Q: The target is tRNA-specific adenosine deaminase 2 from Ixodidae, and the binder is a 94-residue minibinder. Everything said here about structure or binding rests on computed models, not laboratory measurements.
Target sequence: MITAPSDPTGRDMADDATVDDDNGMDACFQLAEEALAAGEVPVGCVMFYAGQVIARGRNRVNKTKNACRHAEMDCVDQVLDWCAERGLDTGEVFRGVSVFVTVEPCIMCAAALDSLRVSRVVFGCPNERFGGVGSVLDVLRGTGGRTVVVAGVRAERAVNLLKEFYMGENPNAPVPKSKANRVLQTQR
Starting binder sequence: NLFDELDKLSPGDQLLALIKLFEQLPYFDNKEEVFKEILRFAKKLDKYRKIIFKAFLLHYAYEADGEEKEYAKKALKELEDDDDDFDDFYDLFN

This is the structural model for those sequences.
Amino acid sequence: MITAPSDPTGRDMADDATVDDDNGMDACFQLAEEALAAGEVPVGCVMFYAGQVIARGRNRVNKTKNACRHAEMDCVDQVLDWCAERGLDTGEVFRGVSVFVTVEPCIMCAAALDSLRVSRVVFGCPNERFGGVGSVLDVLRGTGGRTVVVAGVRAERAVNLLKEFYMGENPNAPVPKSKANRVLQTQR
Amino acid sequence: NLFDELDKLSPGDQLLALIKLFEQLPYFDNKEEVFKEILRFAKKLDKYRKIIFKAFLLHYAYEADGEEKEYAKKALKELEDDDDDFDDFYDLFN
């Protein structure tokens, strides 16, 4: 049983990190499973602010070669709309945002999240080829560590989803998913 | 024209359309004109949607081998903003 937060008001993520990390990762794994069911790379992302999910994104880059859009940036766009609808200061909201994503953000997404000064990034498995939060580069820790990083949360589950996706592509044909894989492979 | 139709879209849809246009740039006969229009419209994006677009462009500036690499580098320079921490990060790749 996870203990209740000691003080949920006036929130910094330090007050309730472990419980919110599990809840955030559950939500993004649900999105990753939806992407898998749709025949897409199973990456899910949610953004948490003030105890609630305010953005949900998943990878949707399997249908044409003209999509280089990661779940994280879809979530950023949603947070912008969420702030505008409520008249909130965008910069202050992002500084209170926790990002949950099933796979380590790529270098470019990590750079964007760093420039937005998000409070926390929690991820599942490493992105060994393009990861910007420890695998290839560590964008979020290289300038003083102003973003809290929690790696490896349910990493085995994240890996298993990716394996299921690639085995689904491979059993009857050796050809990988052409559009999404080409875009991701050119992104180092 | 096509860019007049962009003005009718939500900010998020405008951003998506610009990304798609940039990806299709090699297929335009008048690609220099299309590129200039992409830049003109991108300069009108709000600060945060510019950050998203710059992250997209940085992917091409870092990883591409063709003319889209040079277009992405030029676009990043044209979109520099004194109020944007992302531009400091871009300098690490130049």
Take Y48Q first. Y48 is on the binder's fourth helix, but the model of this starting reference doesn't settle where the binder sits, so its contacts are unknown. Which way does predicted binding move?

A: Downward: predicted binding deteriorates, and the reference stays as it is. Q48 has no dependable placement either, so the contacts don't explain the loss. One inference is that glutamine gives up an aromatic ring.

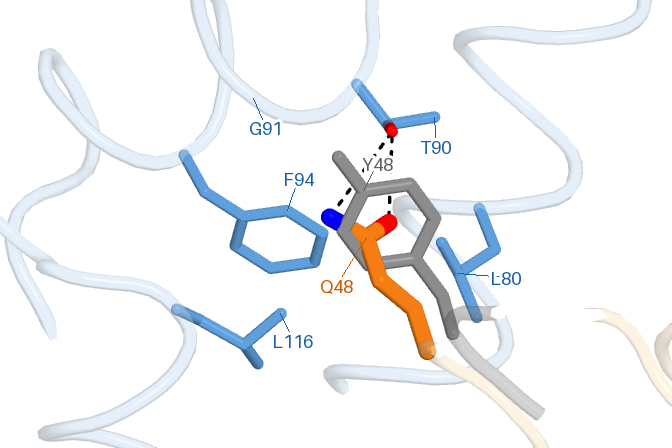
Y48Q on the binder, with the old side chain in gray, the new one in orange, and target residues L80, T90, G91, F94 and L116 in blue. Dashes in these pictures mark polar contacts in a single prediction; the description keeps to bonds found in a majority of the models.

Q: Next is E23K, a charge reversal on the second helix. E23's contacts are equally unresolved. Is it correct to say that this candidate outperforms the reference?

A: Incorrect; it is predicted to underperform, and the reference is kept. K23 has no reliable position, so no contact accounts for the result. All that can be said is that a positive charge replaces a negative one here.

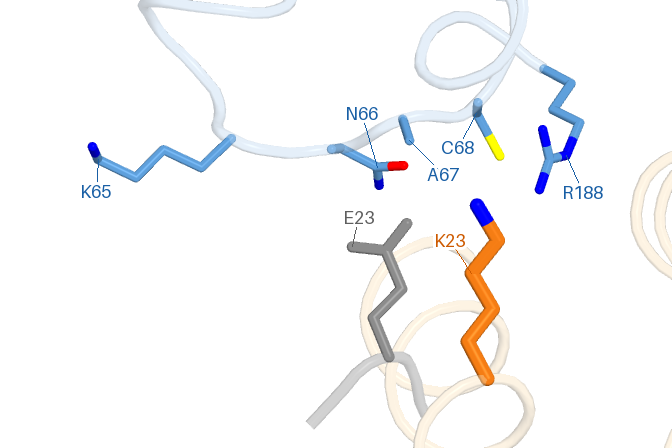
E23K on the binder, near target residues K65, N66, A67, C68 and R188.

Q: Now Y48F/Y62F, two mutations on the fourth helix that each remove a hydroxyl and keep the ring. The old contacts are still unresolved. If these were the only differences from the reference, would binding remain the same?

A: No, it is predicted to decrease, and the reference stands. The new rings aren't placed reliably. The loss may mean that at least one hydroxyl matters, but the pair doesn't show which.

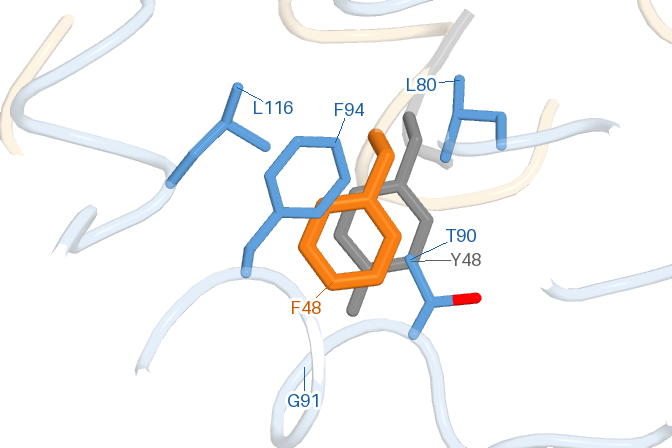
Y48F on the binder, near target residues L80, T90, G91, F94 and L116.

Q: The candidate H59T/E63L changes two more fourth-helix positions, again with no settled contacts beforehand. Is it likely to hurt the interaction?

A: Yes, it is predicted to hurt it, so neither mutation is kept. The model leaves T59 and L63 unresolved. The pair shortens one polar side chain and removes a charge at the other position, and the two effects can't be separated.

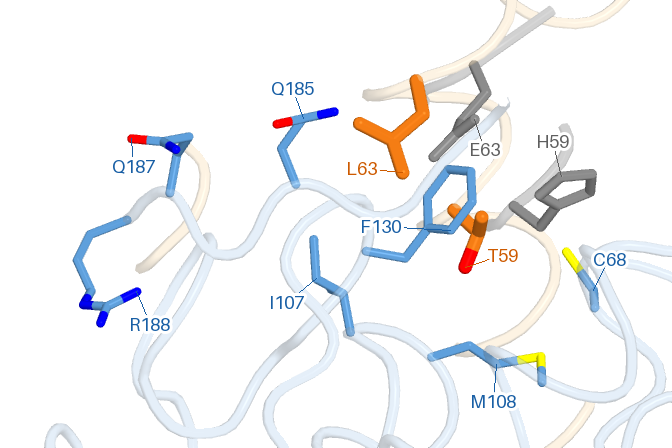
H59T and E63L on the binder, near target residues C68, I107, M108, F130, Q185, Q187 and R188.

Q: Briefly: H59Q/D88H and binding? Position 59 is on the fourth helix and 88 is in a loop near the binder's C-terminal end. Neither old side chain has known contacts.

A: Predicted to improve it, and both mutations enter the reference. The model now shows Q59 against the target's C106, I107 and M108, with a hydrogen bond to the M108 backbone. H88 only grazes D114, T143 and R146. Glutamine's polar amide suits exposed backbone, which may contribute, but the gain belongs to the pair.

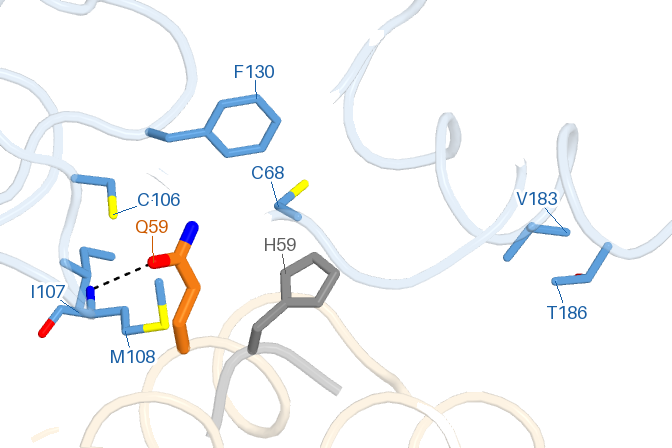
H59Q on the binder, near target residues C68, C106, I107, M108, F130, V183 and T186.

Q: With contacts now visible, consider Y48M/F86Y. In the reference, Y48 sits against the target's L80, T90 and L116 and hydrogen-bonds to the G91 backbone. F86, in the loop, rests on A111. Which direction?

A: Sharply downward: binding is predicted to be far worse, and the reference is unchanged. Neither new side chain is placed dependably. Methionine can fill greasy space but lacks tyrosine's hydroxyl, a plausible part of the loss. F86Y may contribute too.

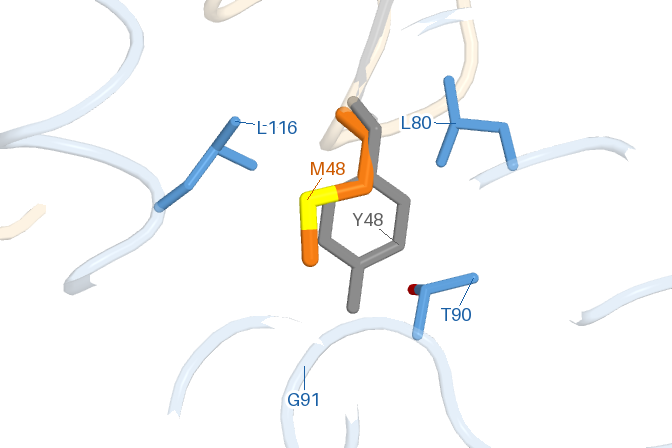
Y48M on the binder, near target residues L80, T90, G91 and L116.

Q: I19F/Y48F enlarges a second-helix side chain that has no steady target contact, and removes the hydroxyl from Y48, which still has the contacts just described. Does this candidate outperform the reference?

A: Incorrect; it is predicted to fall far short, and the reference stays. The new side chains have no dependable position. Losing the hydroxyl that bonds to the G91 backbone is a reasonable suspect, though I19F is not cleared.

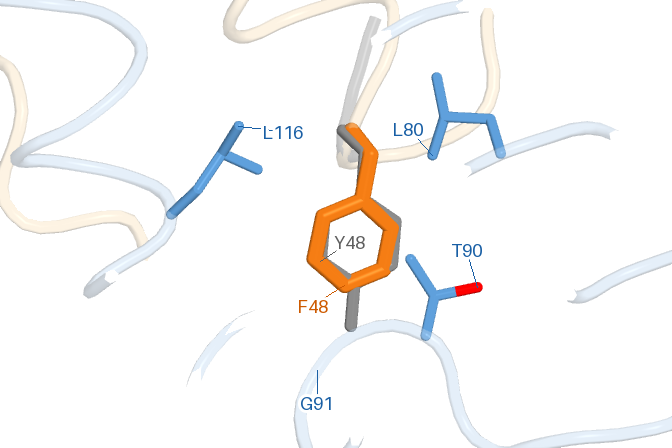
Y48F on the binder, near target residues L80, T90, G91 and L116.

Q: L58F/E63Q is next, both on the fourth helix. L58 lies against the target's I107, and E63 against F130. If these were the only differences, would binding remain the same?

A: No, it is predicted to increase, and both mutations are carried forward. F58 keeps I107 and adds L137, while Q63 only grazes F130 and Q59 loses C106. The larger aromatic surface at 58 probably helps against greasy neighbors, but the pair leaves the credit shared.

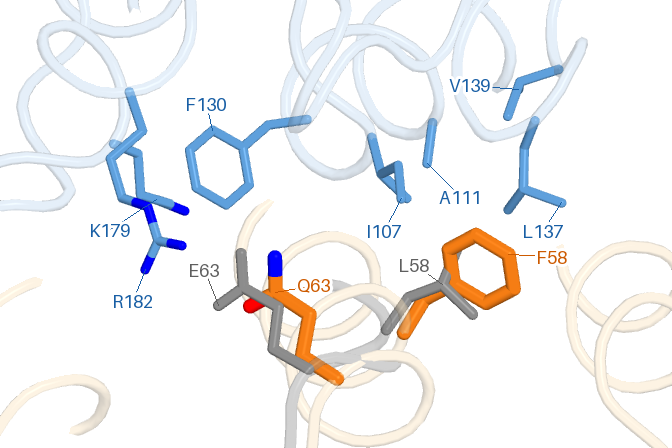
L58F and E63Q on the binder, near target residues I107, A111, F130, L137, V139, K179 and R182.

Q: L16K/F56K puts two lysines on the binder. L16, on the second helix, lightly touches the target's R69; F56, on the fourth, covers C68 and M108. Is the candidate likely to hurt the interaction?

A: Yes, it is predicted to hurt it badly, and the reference is retained. Neither lysine finds a dependable place. Lysine at 16 would bring positive charge toward R69, and lysine at 56 replaces a greasy ring, so either could be costly.

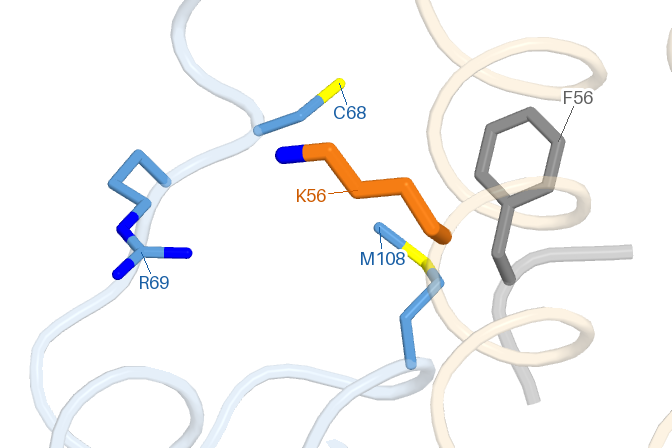
F56K on the binder, near target residues C68, R69 and M108.

Q: Briefly: E23W/I51H and binding? E23 has no steady target contact, while I51, on the fourth helix, packs against the target's L116.

A: Predicted to impair it severely; the reference remains. The model gives neither W23 nor H51 a reliable position. Histidine is more polar than isoleucine and a poorer match for leucine, but the tryptophan may share the blame.

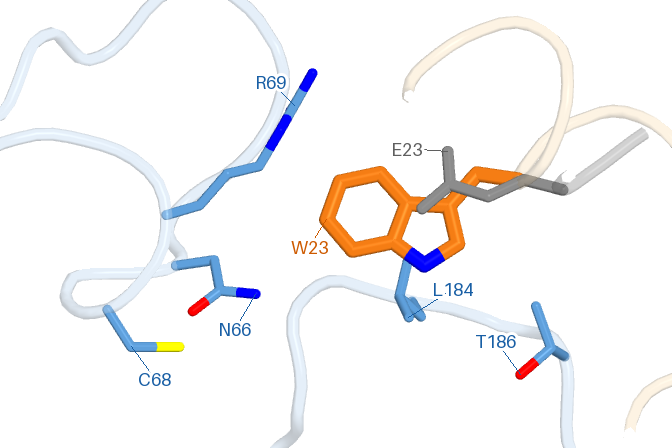
E23W on the binder, near target residues N66, C68, R69, L184 and T186.

Q: E23Q/F86L neutralizes the second-helix acid and replaces the loop's aromatic ring. E23 still has no steady contact, and F86 now rests on the target's S115. Which direction?

A: Downward: binding is predicted to be worse, and the reference stays. Q23 and L86 make no steady contacts, and the binder's F89 loses D114 and V139. That lost packing may explain the drop, without showing which mutation causes it.

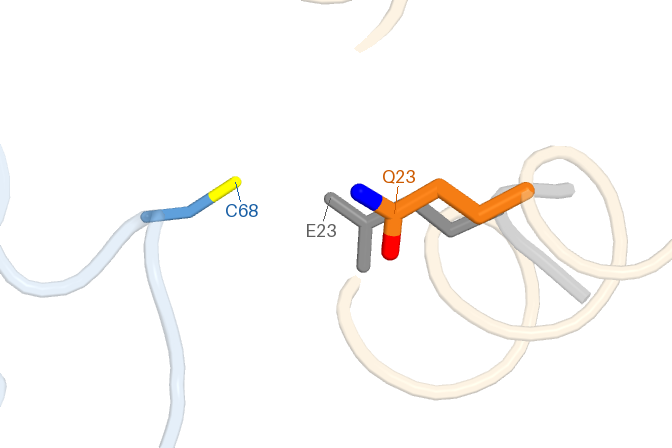
E23Q on the binder, near target residue C68.

Q: L16D stands alone. In the reference, L16 barely reaches the target's R69. Is it correct that the aspartate candidate outperforms the reference?

A: Correct; it is predicted to bind better, and D16 joins the reference. It packs against R69 and forms a salt bridge with it. Opposite charges are the likely reason, and no second mutation clouds the result.

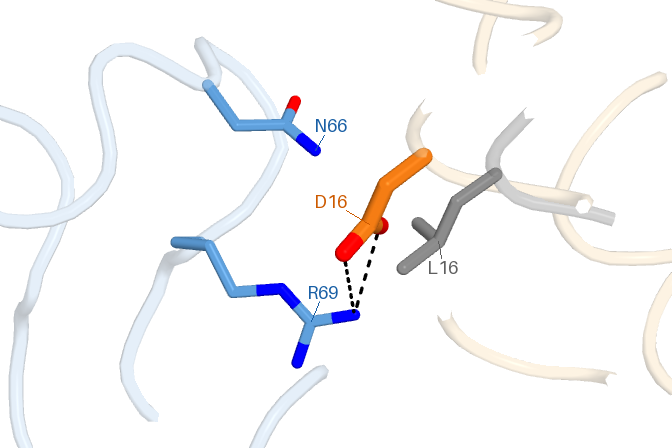
L16D on the binder, near target residues N66 and R69.

Q: K20N is also on the second helix, where K20 has no steady contact. If it were the only difference, would binding remain the same?

A: Yes, it is predicted to stay about the same, and K20 is kept. N20 merely brushes the target's N66. Such a slight contact probably adds little.

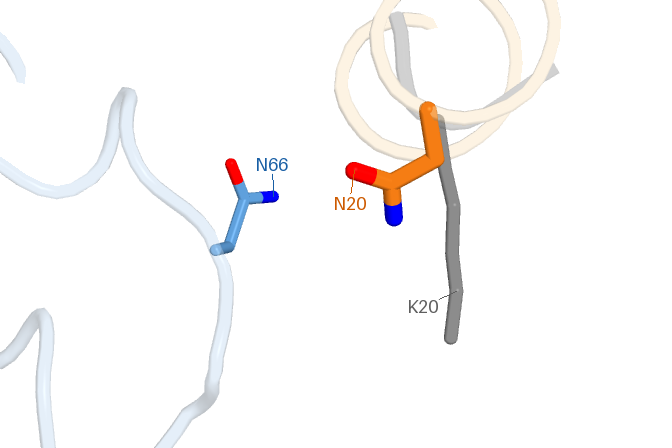
K20N on the binder, near target residue N66.

Q: I52L/L92Y joins a fourth-helix mutation to one on the final helix. I52 packs on the target's M73 and V76; L92 has no steady contact. Is this likely to hurt the interaction?

A: No, it is predicted to help, and both mutations are kept. L52 holds the same two contacts and Y92 gains L137, although F56 loses C68. The added aromatic contact at 92 is a likely contributor, but I52L was not tested apart from it.

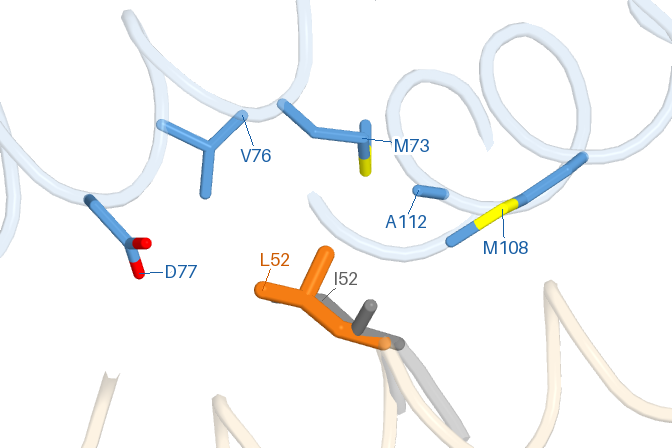
I52L on the binder, near target residues M73, V76, D77, M108 and A112.

Q: Briefly: Q59E and binding? Q59 packs on the target's I107 and M108 and hydrogen-bonds to both backbones.

A: No predicted effect to speak of, so Q59 remains. E59 keeps all those contacts and adds a salt bridge with R69. D16 already pairs with R69, which may be why a second acid brings no clear gain.

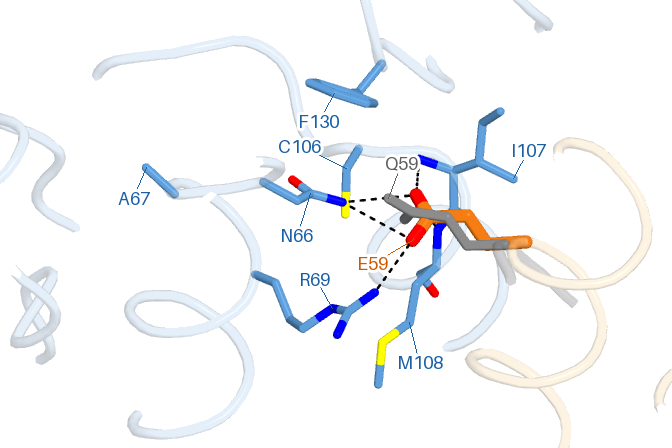
Q59E on the binder, near target residues N66, A67, R69, C106, I107, M108 and F130.

Q: F86S trades the loop's aromatic ring for a small polar side chain. F86 only skims the target's A111 and S115. Which direction?

A: Upward: binding is predicted to improve, and S86 enters the reference. S86 has no steady contact, but the binder shifts: I51 packs on S115 and L116, and F56 moves from M108 to C68. The D85 salt bridge with R117 and the H88 hydrogen bond to D114 disappear. Perhaps the smaller side chain permits a better overall fit; the contacts alone don't settle it.

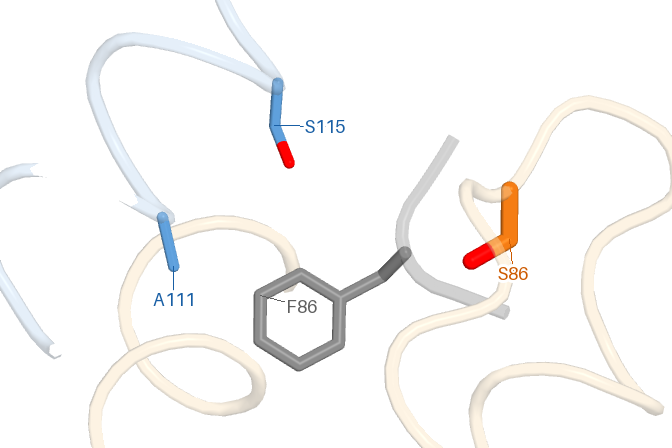
F86S on the binder, near target residues A111 and S115.

Q: Y48N/F58Y changes two fourth-helix positions. Y48 retains L80, T90, L116 and the G91 backbone; F58 packs on the target's I107, A111 and L137. Does this candidate outperform the reference?

A: Incorrect; it is predicted to underperform, and the reference stands. N48 keeps L80 and hydrogen-bonds to T90, but loses L116 and the G91 bond. Y58 loses A111, while F56 gains M108. Asparagine's smaller, nonaromatic side chain probably covers less greasy surface, though F58Y may also cost something.

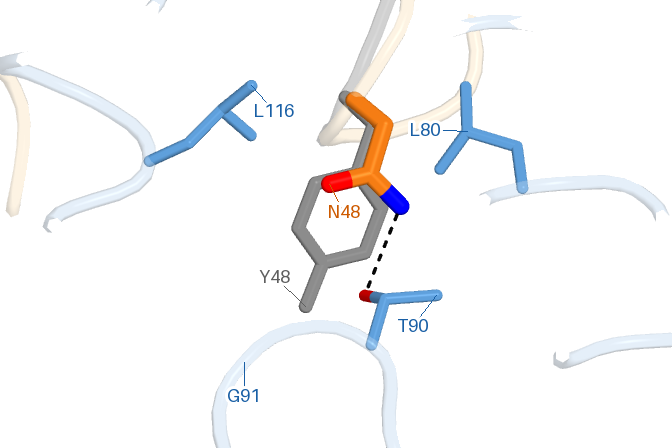
Y48N on the binder, near target residues L80, T90, G91 and L116.

Q: Which design is the overall best?

A: The reference that includes F86S, predicted to be far better than the start. It carries L16D, I52L, L58F, H59Q, E63Q, F86S, D88H and L92Y.
Final binder sequence: NLFDELDKLSPGDQLDALIKLFEQLPYFDNKEEVFKEILRFAKKLDKYRKILFKAFLFQYAYQADGEEKEYAKKALKELEDDDDDSDHFYDYFN

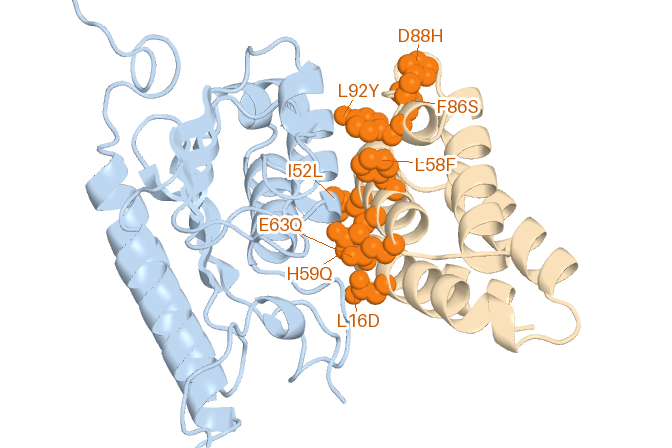
The whole final complex, with the target in pale blue, the binder in pale orange, and side chains that differ from the start as orange spheres.

Q: What does this target want from a binder?

A: The predictions favor a fourth helix that carries most of the interface. Keep tyrosine at 48: its ring meets L80, T90 and L116, its hydroxyl reaches the G91 backbone, and every replacement tried is predicted to be worse, though only Y48Q was tested alone. Keep greasy side chains at 51, 52, 56 and 58, facing L116, M73 and V76, C68, and I107 with L137. Lysine at 56 and histidine at 51 appeared only in much weaker pairs, so avoiding them is sensible but not proven.

At 59, favor a side chain that can hydrogen-bond to the I107 and M108 backbones; glutamine and glutamate are predicted to be about equal. On the second helix, an acid at 16 suits R69, the clearest single lesson, and lysine there is best avoided. Leave E23 alone: E23K is predicted to be worse, for reasons the contacts don't show. Near the C-terminal end, tyrosine at 92 is a promising partner for L137, and serine at 86 is favored over phenylalanine. D87 is worth keeping for its salt bridge with R117 and hydrogen bond to S115, even though D114's like charge is close by.